Mutations in a minibinder against CD209 antigen-like protein E

The target was CD209 antigen-like protein E from notothenioid fishes, possibly a single domain of the full protein.

Target sequence: MFGSSCYFFSTQRRSWDDGRRDCEKRGADLVIIDSRQEQAFLTGFSPAAWVGMTDREREGTWVWVDGTPVNRQSLLWAPGQPDDSLGGEDCGDLRTMTQFLGLNDVNCIVRLQWICEKSLTEL

Starting binder sequence: DDDDDDDDVPGLDIDLTTVIIALGGKLTLGTDLILKPREDSDEEPTEETYKKALKKVQKWLKRTIKVVKKYQ

Modelled complex:
């Protein structure tokens, strides 16, 4: 979601699960990226940040935190990503380094900044 | 790149939470900053430690504002 959302950007670094827990305390969850436009907007805020996707349920099968499947072709992945060769259960992060721009998979215990999203309900 | 990756200031936790509300094609920016001594550090933060932290926060805020202005 892009227009009608509240985003929280951390400067602390925590594991994916700890970052998700912080989002939940705020009434939010880790960000779900719905479009390349949303991805481009979010990419500018930190060098690396957790987003709300993981393949922990089934290796190689990426899902968002709301249970919907990740469409791997709809978003920009960093070169060579996702990379299953490092094994294990991975989580998704958003990178902004010059030669490593886009979505990336990394072990969920790595400490990164994170992005929360809360959908705003218009009445 | 090293400055962004090395935003750690010895002995001090920087907790800058940035909230962006996207509504009706407009962005509203709010920030909240907490600086506190790191529990896992032997180094006591000094006034210079806090000054360094604030300079890093200013750099981060300038980048944040630049991105927000781009999408206004």
């Amino acid at each position: 979601m892009f227009g009608s959302s509240c985003y929280f950007f951390s400067t602390q670094r925590r594991s994916w699960d700890d970052g998700r827990r912080d989002c939940e305390k705020r009434g939010a969850d880790l960000v779900i990226i719905d479009s390349r436009q949303e991805q481009a907007f979010l990419t500018g805020f930190s060098p690396a940040a957790w987003v709300g996707m993981t393949d922990r349920e089934r290796e190689g099968t990426w899902v968002w935190v709301d249970g919907t499947p990740v469409n791997r072709q709809s978003l920009l992945w960093a070169p060579g990503q996702p990379d299953d060769s490092l094994g294990g259960e991975d989580c998704g992060d958003l990178r902004t380094m010059t030669q490593f721009l886009g979505l990336n998979d990394v072990n969920c215990i790595v400490r990164l900044q994170w992005i929360c999203e809360k959908s705003l309900t218009e009445l | 790149d090293d400055d962004d990756d090395d935003d750690d200031v010895p002995g001090l936790d920087i907790d800058l939470t940035t909230v962006i509300i996207a509504l009706g094609g407009k962005l509203t920016l709010g920030t909240d900053l907490i600086l506190k001594p790191r529990e896992d550090s032997d180094e006591e933060p000094t006034e210079e430690t806090y000054k360094k932290a604030l300079k890093k926060v200013q750099k981060w805020l300038k980048r944040t504002i630049k991105v927000v202005k781009k999408y206004q």

The site comprised a target strand running through Y7, F8 and F9, the adjoining loop at T11 and Q12, and a helix bearing F41, G44 and F45. The 72-residue binder paired its first strand with the target strand and laid its helix against the target helix. All structures and binding changes were computed predictions, not measurements. Each trial mutated the best design so far, termed the incumbent. Throughout, mutations refer to the binder.

1. Per the model, I14F with A22N probably impaired recognition of the target. Both positions lay in the first strand, where their backbones had hydrogen-bonded to target T11 and S5, respectively. The variant could not be placed reliably, so the cause remained unclear and the starting design was retained.

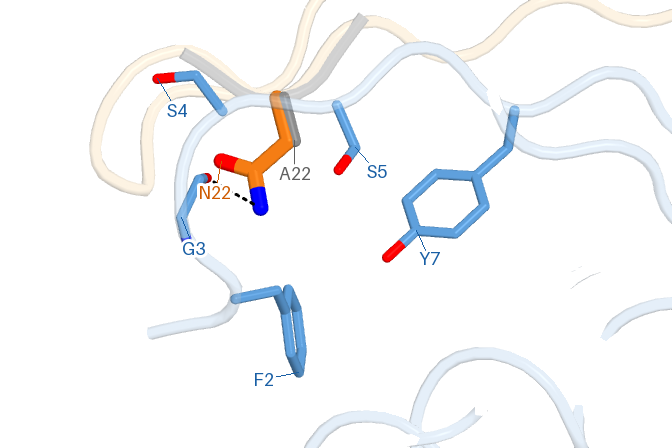
A22N near target S5 and Y7, with the old side chain in gray, the new one in orange and target residues in blue. Only one of the repeated predictions is pictured each time, with dashes for its possible hydrogen bonds; the text goes by what most predictions agree on, which may be fewer bonds.

2. For this binder, D4I with V19I was predicted to help binding greatly. In the N-terminal loop, I4 grazed target P47, where the aspartate had made no steady contact. Strand residue 19 still rested on target F8, and binder T17 gained packing on F8 and a hydrogen bond to target R26. The larger isoleucine may have covered the aromatic ring better, although neither mutation was tested alone. Both were carried forward.

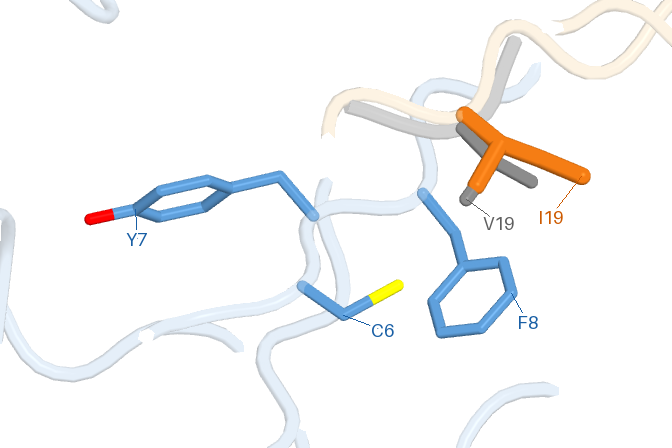
V19I beside target C6, Y7 and F8.

3. Following I20V and Y71F, predicted affinity increased relative to the incumbent. V20 kept the backbone pairing with target Y7 and the packing against F9, F41 and F45. On the binder helix, F71 gave up the tyrosine's hydrogen bond to the target A40 backbone and packed on A40 and F41, suggesting that a nonpolar ring sufficed. This variant became the incumbent.

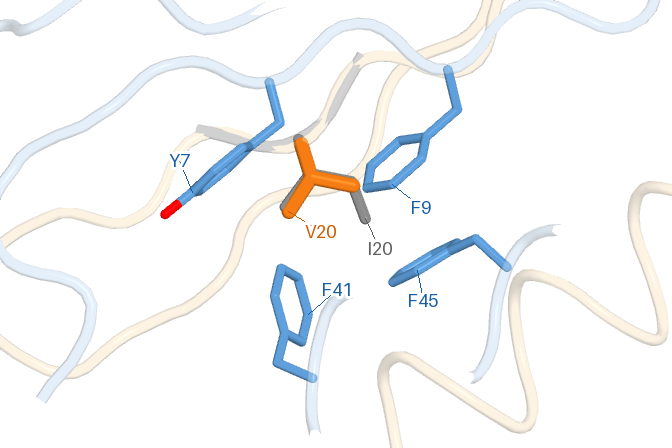
I20V among target Y7, F9, F41 and F45.

4. Incorporating D13E and V67I was not expected to alter affinity appreciably. The longer E13 reached target Q12 with a new hydrogen bond, while helix residue I67 added target F41 to its contacts with G44 and F45. Binder V68, however, lost contact with F45, so gains and losses may have offset each other. The incumbent stood.

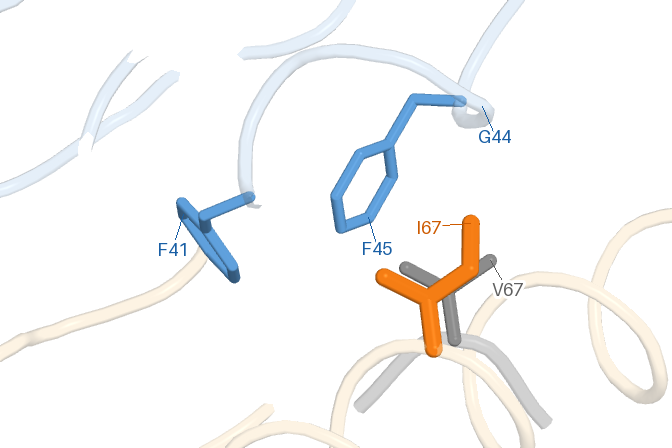
V67I with target F41, G44 and F45.

5. In the D2N and W60Y mutant, modelled binding was enhanced. Loop residue 2, previously without steady contact, now brushed target G44 through P47. On the helix, Y60 preserved the tryptophan's packing on target T11 and added a hydrogen bond to the F45 backbone. Binder D3 also gained packing on target P47 and a hydrogen bond to Q113, and binder D13 bonded to Q12. These polar links plausibly contributed, and both mutations were adopted.

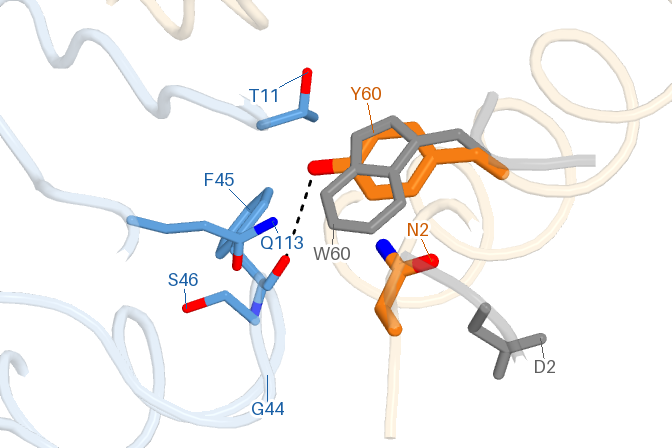
W60Y and D2N near target T11, G44, F45, S46 and Q113.

6. According to the model, D1L with D15L probably impaired recognition severely. The terminal D1 had rested on target P47, and strand residue D15 on Q12. Leucine removed a charge at each position, but no dependable binding arrangement emerged to show which change mattered. The pair was discarded.

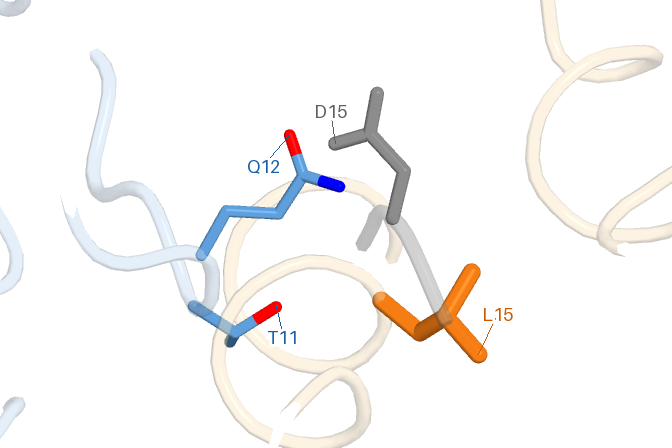
D15L near target T11 and Q12, with the variant superimposed on the earlier design's pose.

7. D15I with V67T was predicted to hinder binding greatly. The binder shifted: I15 left target Q12 and only skimmed C6, Y7 and F8, while T67 left G44 and F45 for a faint contact with A40. The hydrogen bonds from binder D3 and D13 disappeared. Together with the previous trial, this suggested that hydrophobic residues at 15 suited the polar Q12 poorly, though the threonine could also have been responsible. The incumbent was kept.

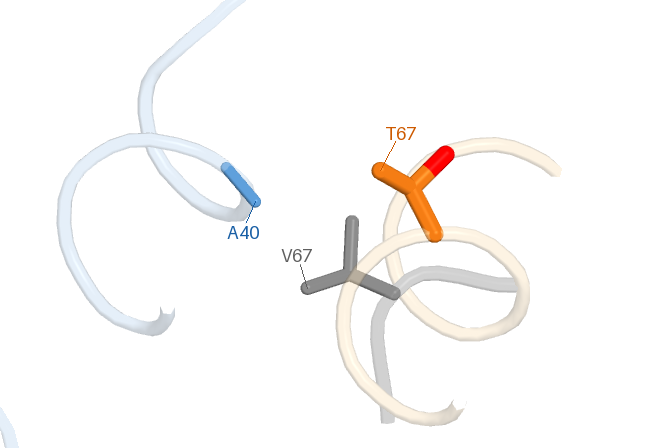
V67T near target A40, with the old binder superimposed on the new pose.

8. After A22T and F71V, computed affinity decreased. T22 retained its backbone pairing with target S5, adding a further hydrogen bond there and packing on Y7. V71 kept target F41 but lost A40. Replacing the ring with a short side chain may have cost more than the threonine offered, and neither mutation was retained.

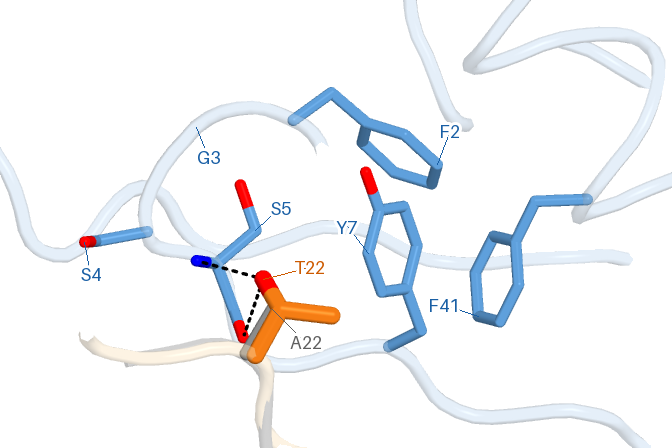
A22T near target S5, Y7 and F41.

9. Introducing L16M and T18I was expected to reduce affinity. Both strand residues kept their backbone pairing and packing, with target T11 and F9 respectively, so local contacts did not explain the result. Farther away, binder D3 lost its salt bridge to target R13 and its bond to Q113, and binder I4 left T11. The loop may have been unsettled indirectly. The incumbent remained.

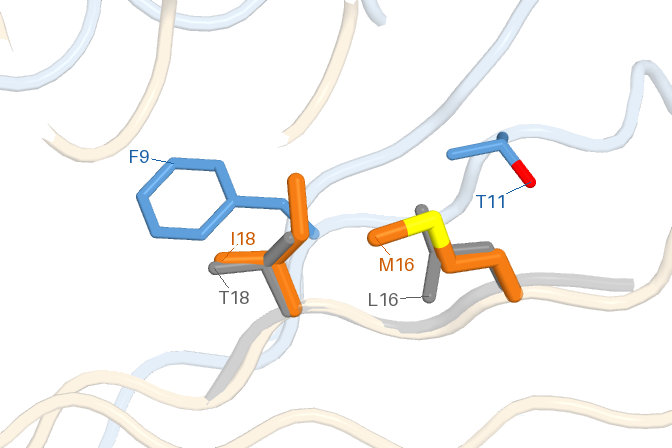
L16M and T18I beside target F9 and T11.

10. In the D13T and G25A mutant, predicted binding was sharply diminished. T13 scarcely reached target Q12, to which the aspartate had hydrogen-bonded, and binder D3 lost its bond to Q113. Loop position 25 made no steady contact in either form, but replacing a flexible glycine could have strained the binder's own fold. The variant was set aside.

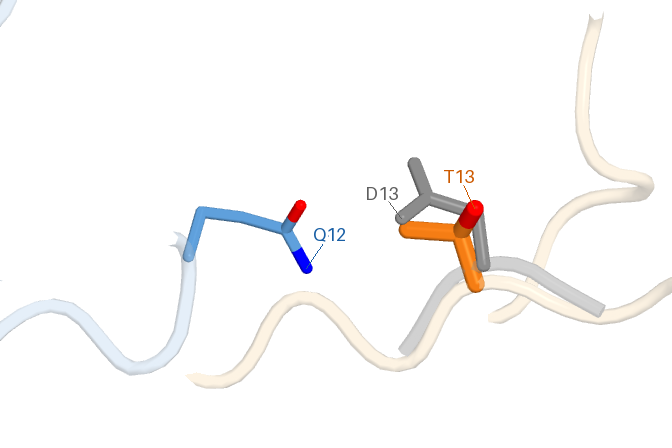
D13T beside target Q12.

11. Per the model, L16T with Y60M probably weakened recognition substantially. T16 preserved the contacts with target T11, whereas M60 lost both the tyrosine's packing on T11 and its bond to the F45 backbone. Binder D3 also disengaged from target R13, P47 and Q113. Removing the aromatic ring was a plausible cause, although both substitutions tried at 16 had coincided with lost D3 contacts. Neither mutation was kept.

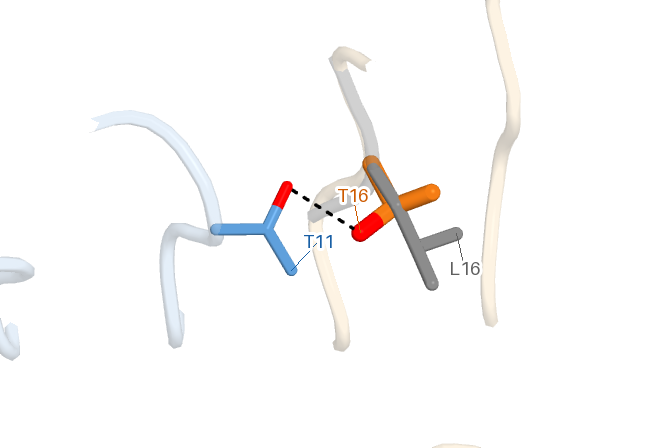
L16T beside target T11.

12. For this binder, D15N with V67A hindered predicted binding. N15 stayed against target Q12 and gained a hydrogen bond to it, but A67 lost F45 and only grazed G44. Because glycine leaves a helix surface open, the smaller alanine may have left a gap that valine had filled. The incumbent was unchanged.

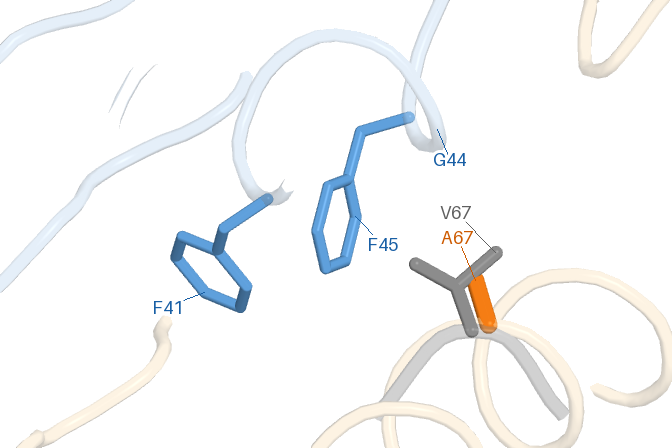
V67A facing target F41, G44 and F45.

13. With I19A and L27N, modelled affinity fell far below that of the incumbent. A19 still touched target F8, but with much less nonpolar surface. In the second strand, N27 largely lost the leucine's packing on target F41, and binder V20 lost F41 as well. Poorer coverage of these aromatic rings was a likely explanation, and the pair was rejected.

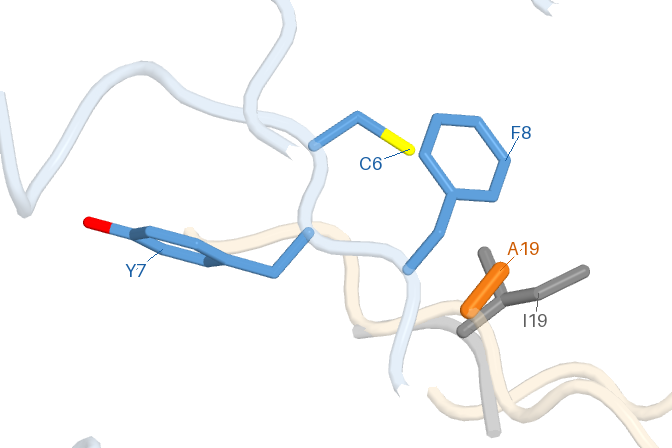
I19A beside target C6, Y7 and F8.

14. Incorporating V67Q and F71L was expected to leave affinity about the same. Q67 packed on target G44 and F45 as valine had, presumably through its methylene groups. L71 kept target F41 and exchanged A40 for F45, while binder D13 lost its bond to Q12. Both helix positions appeared to tolerate other side chains of sufficient reach, but the incumbent was not displaced.

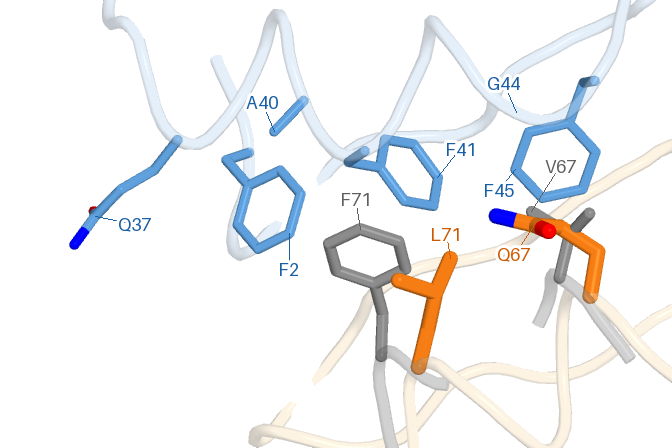
V67Q and F71L near target A40, F41, G44 and F45.

15. In the N2Q and V67G mutant, computed binding was diminished. Q2 remained peripheral, brushing target S46, P47 and Q113, while G67 lost steady contact with G44 and F45. As with alanine, the missing bulk may have mattered, and glycine also tends to destabilize helices. The mutations were dropped.

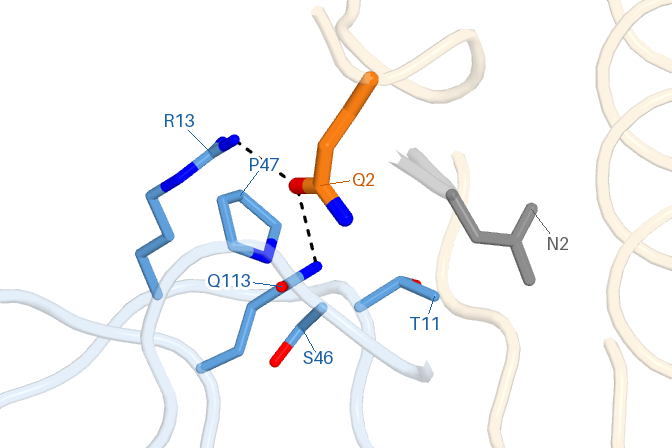
N2Q near target S46, P47 and Q113, with the old binder superimposed on the new pose.

16. The model indicated that D32E with T64K probably enhanced recognition. In the second strand, the longer E32 formed a salt bridge with target R26, where aspartate had made no steady contact. K64 maintained packing on target F45 and hydrogen-bonded to the G44 and F45 backbone, an arrangement suited to lysine's long chain and amino tip. Binder N2 also gained backbone partners at target T43 and S46. Both mutations were adopted, their separate contributions unresolved.

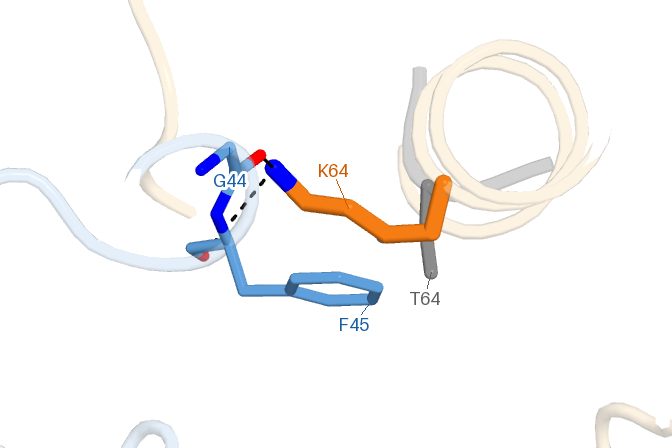
T64K beside target G44 and F45.

The best design overall came from trial 16 and carried D2N, D4I, V19I, I20V, D32E, W60Y, T64K and Y71F. Its interface was modelled with confidence, and its predicted binding far exceeded that of the starting design.

Final binder sequence: DNDIDDDDVPGLDIDLTTIVIALGGKLTLGTELILKPREDSDEEPTEETYKKALKKVQKYLKRKIKVVKKFQ

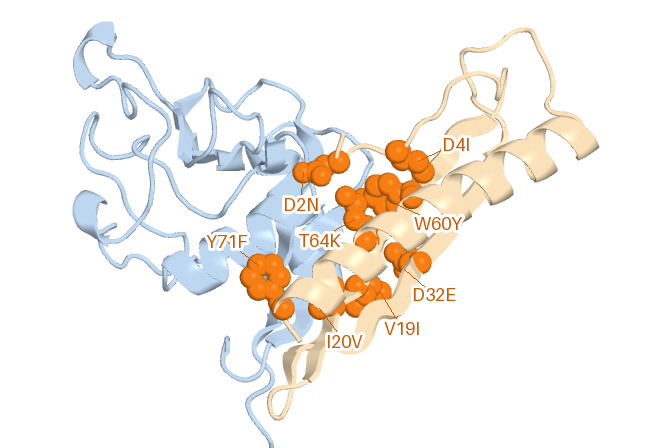
The final complex, with the target in pale blue, the binder in pale orange and side chains differing from the start as orange spheres.

Because mutations came in pairs, preferences at individual positions remained inferences. The predictions favored a binder strand paired with target S5, Y7, F9 and T11 through residues 22, 20, 18 and 16. They also favored nonpolar coverage of the target's aromatic patch, with isoleucine at 19 against F8 and with V20, L27 and phenylalanine or leucine at 71 against F41. Position 67 suited valine, isoleucine or glutamine over target G44 and F45, and position 60 an aromatic ring against T11.

Around this core, the predictions favored polar partners: binder N2 and K64 for exposed target backbone, D3 for R13 and Q113, acidic residues at 13 and 15 beside Q12, and E32 for R26. They argued against hydrophobic residues at 15, against losing the ring at 60 or the glycine at 25, and against small side chains at 19, 67 and 71 or a polar one at 27.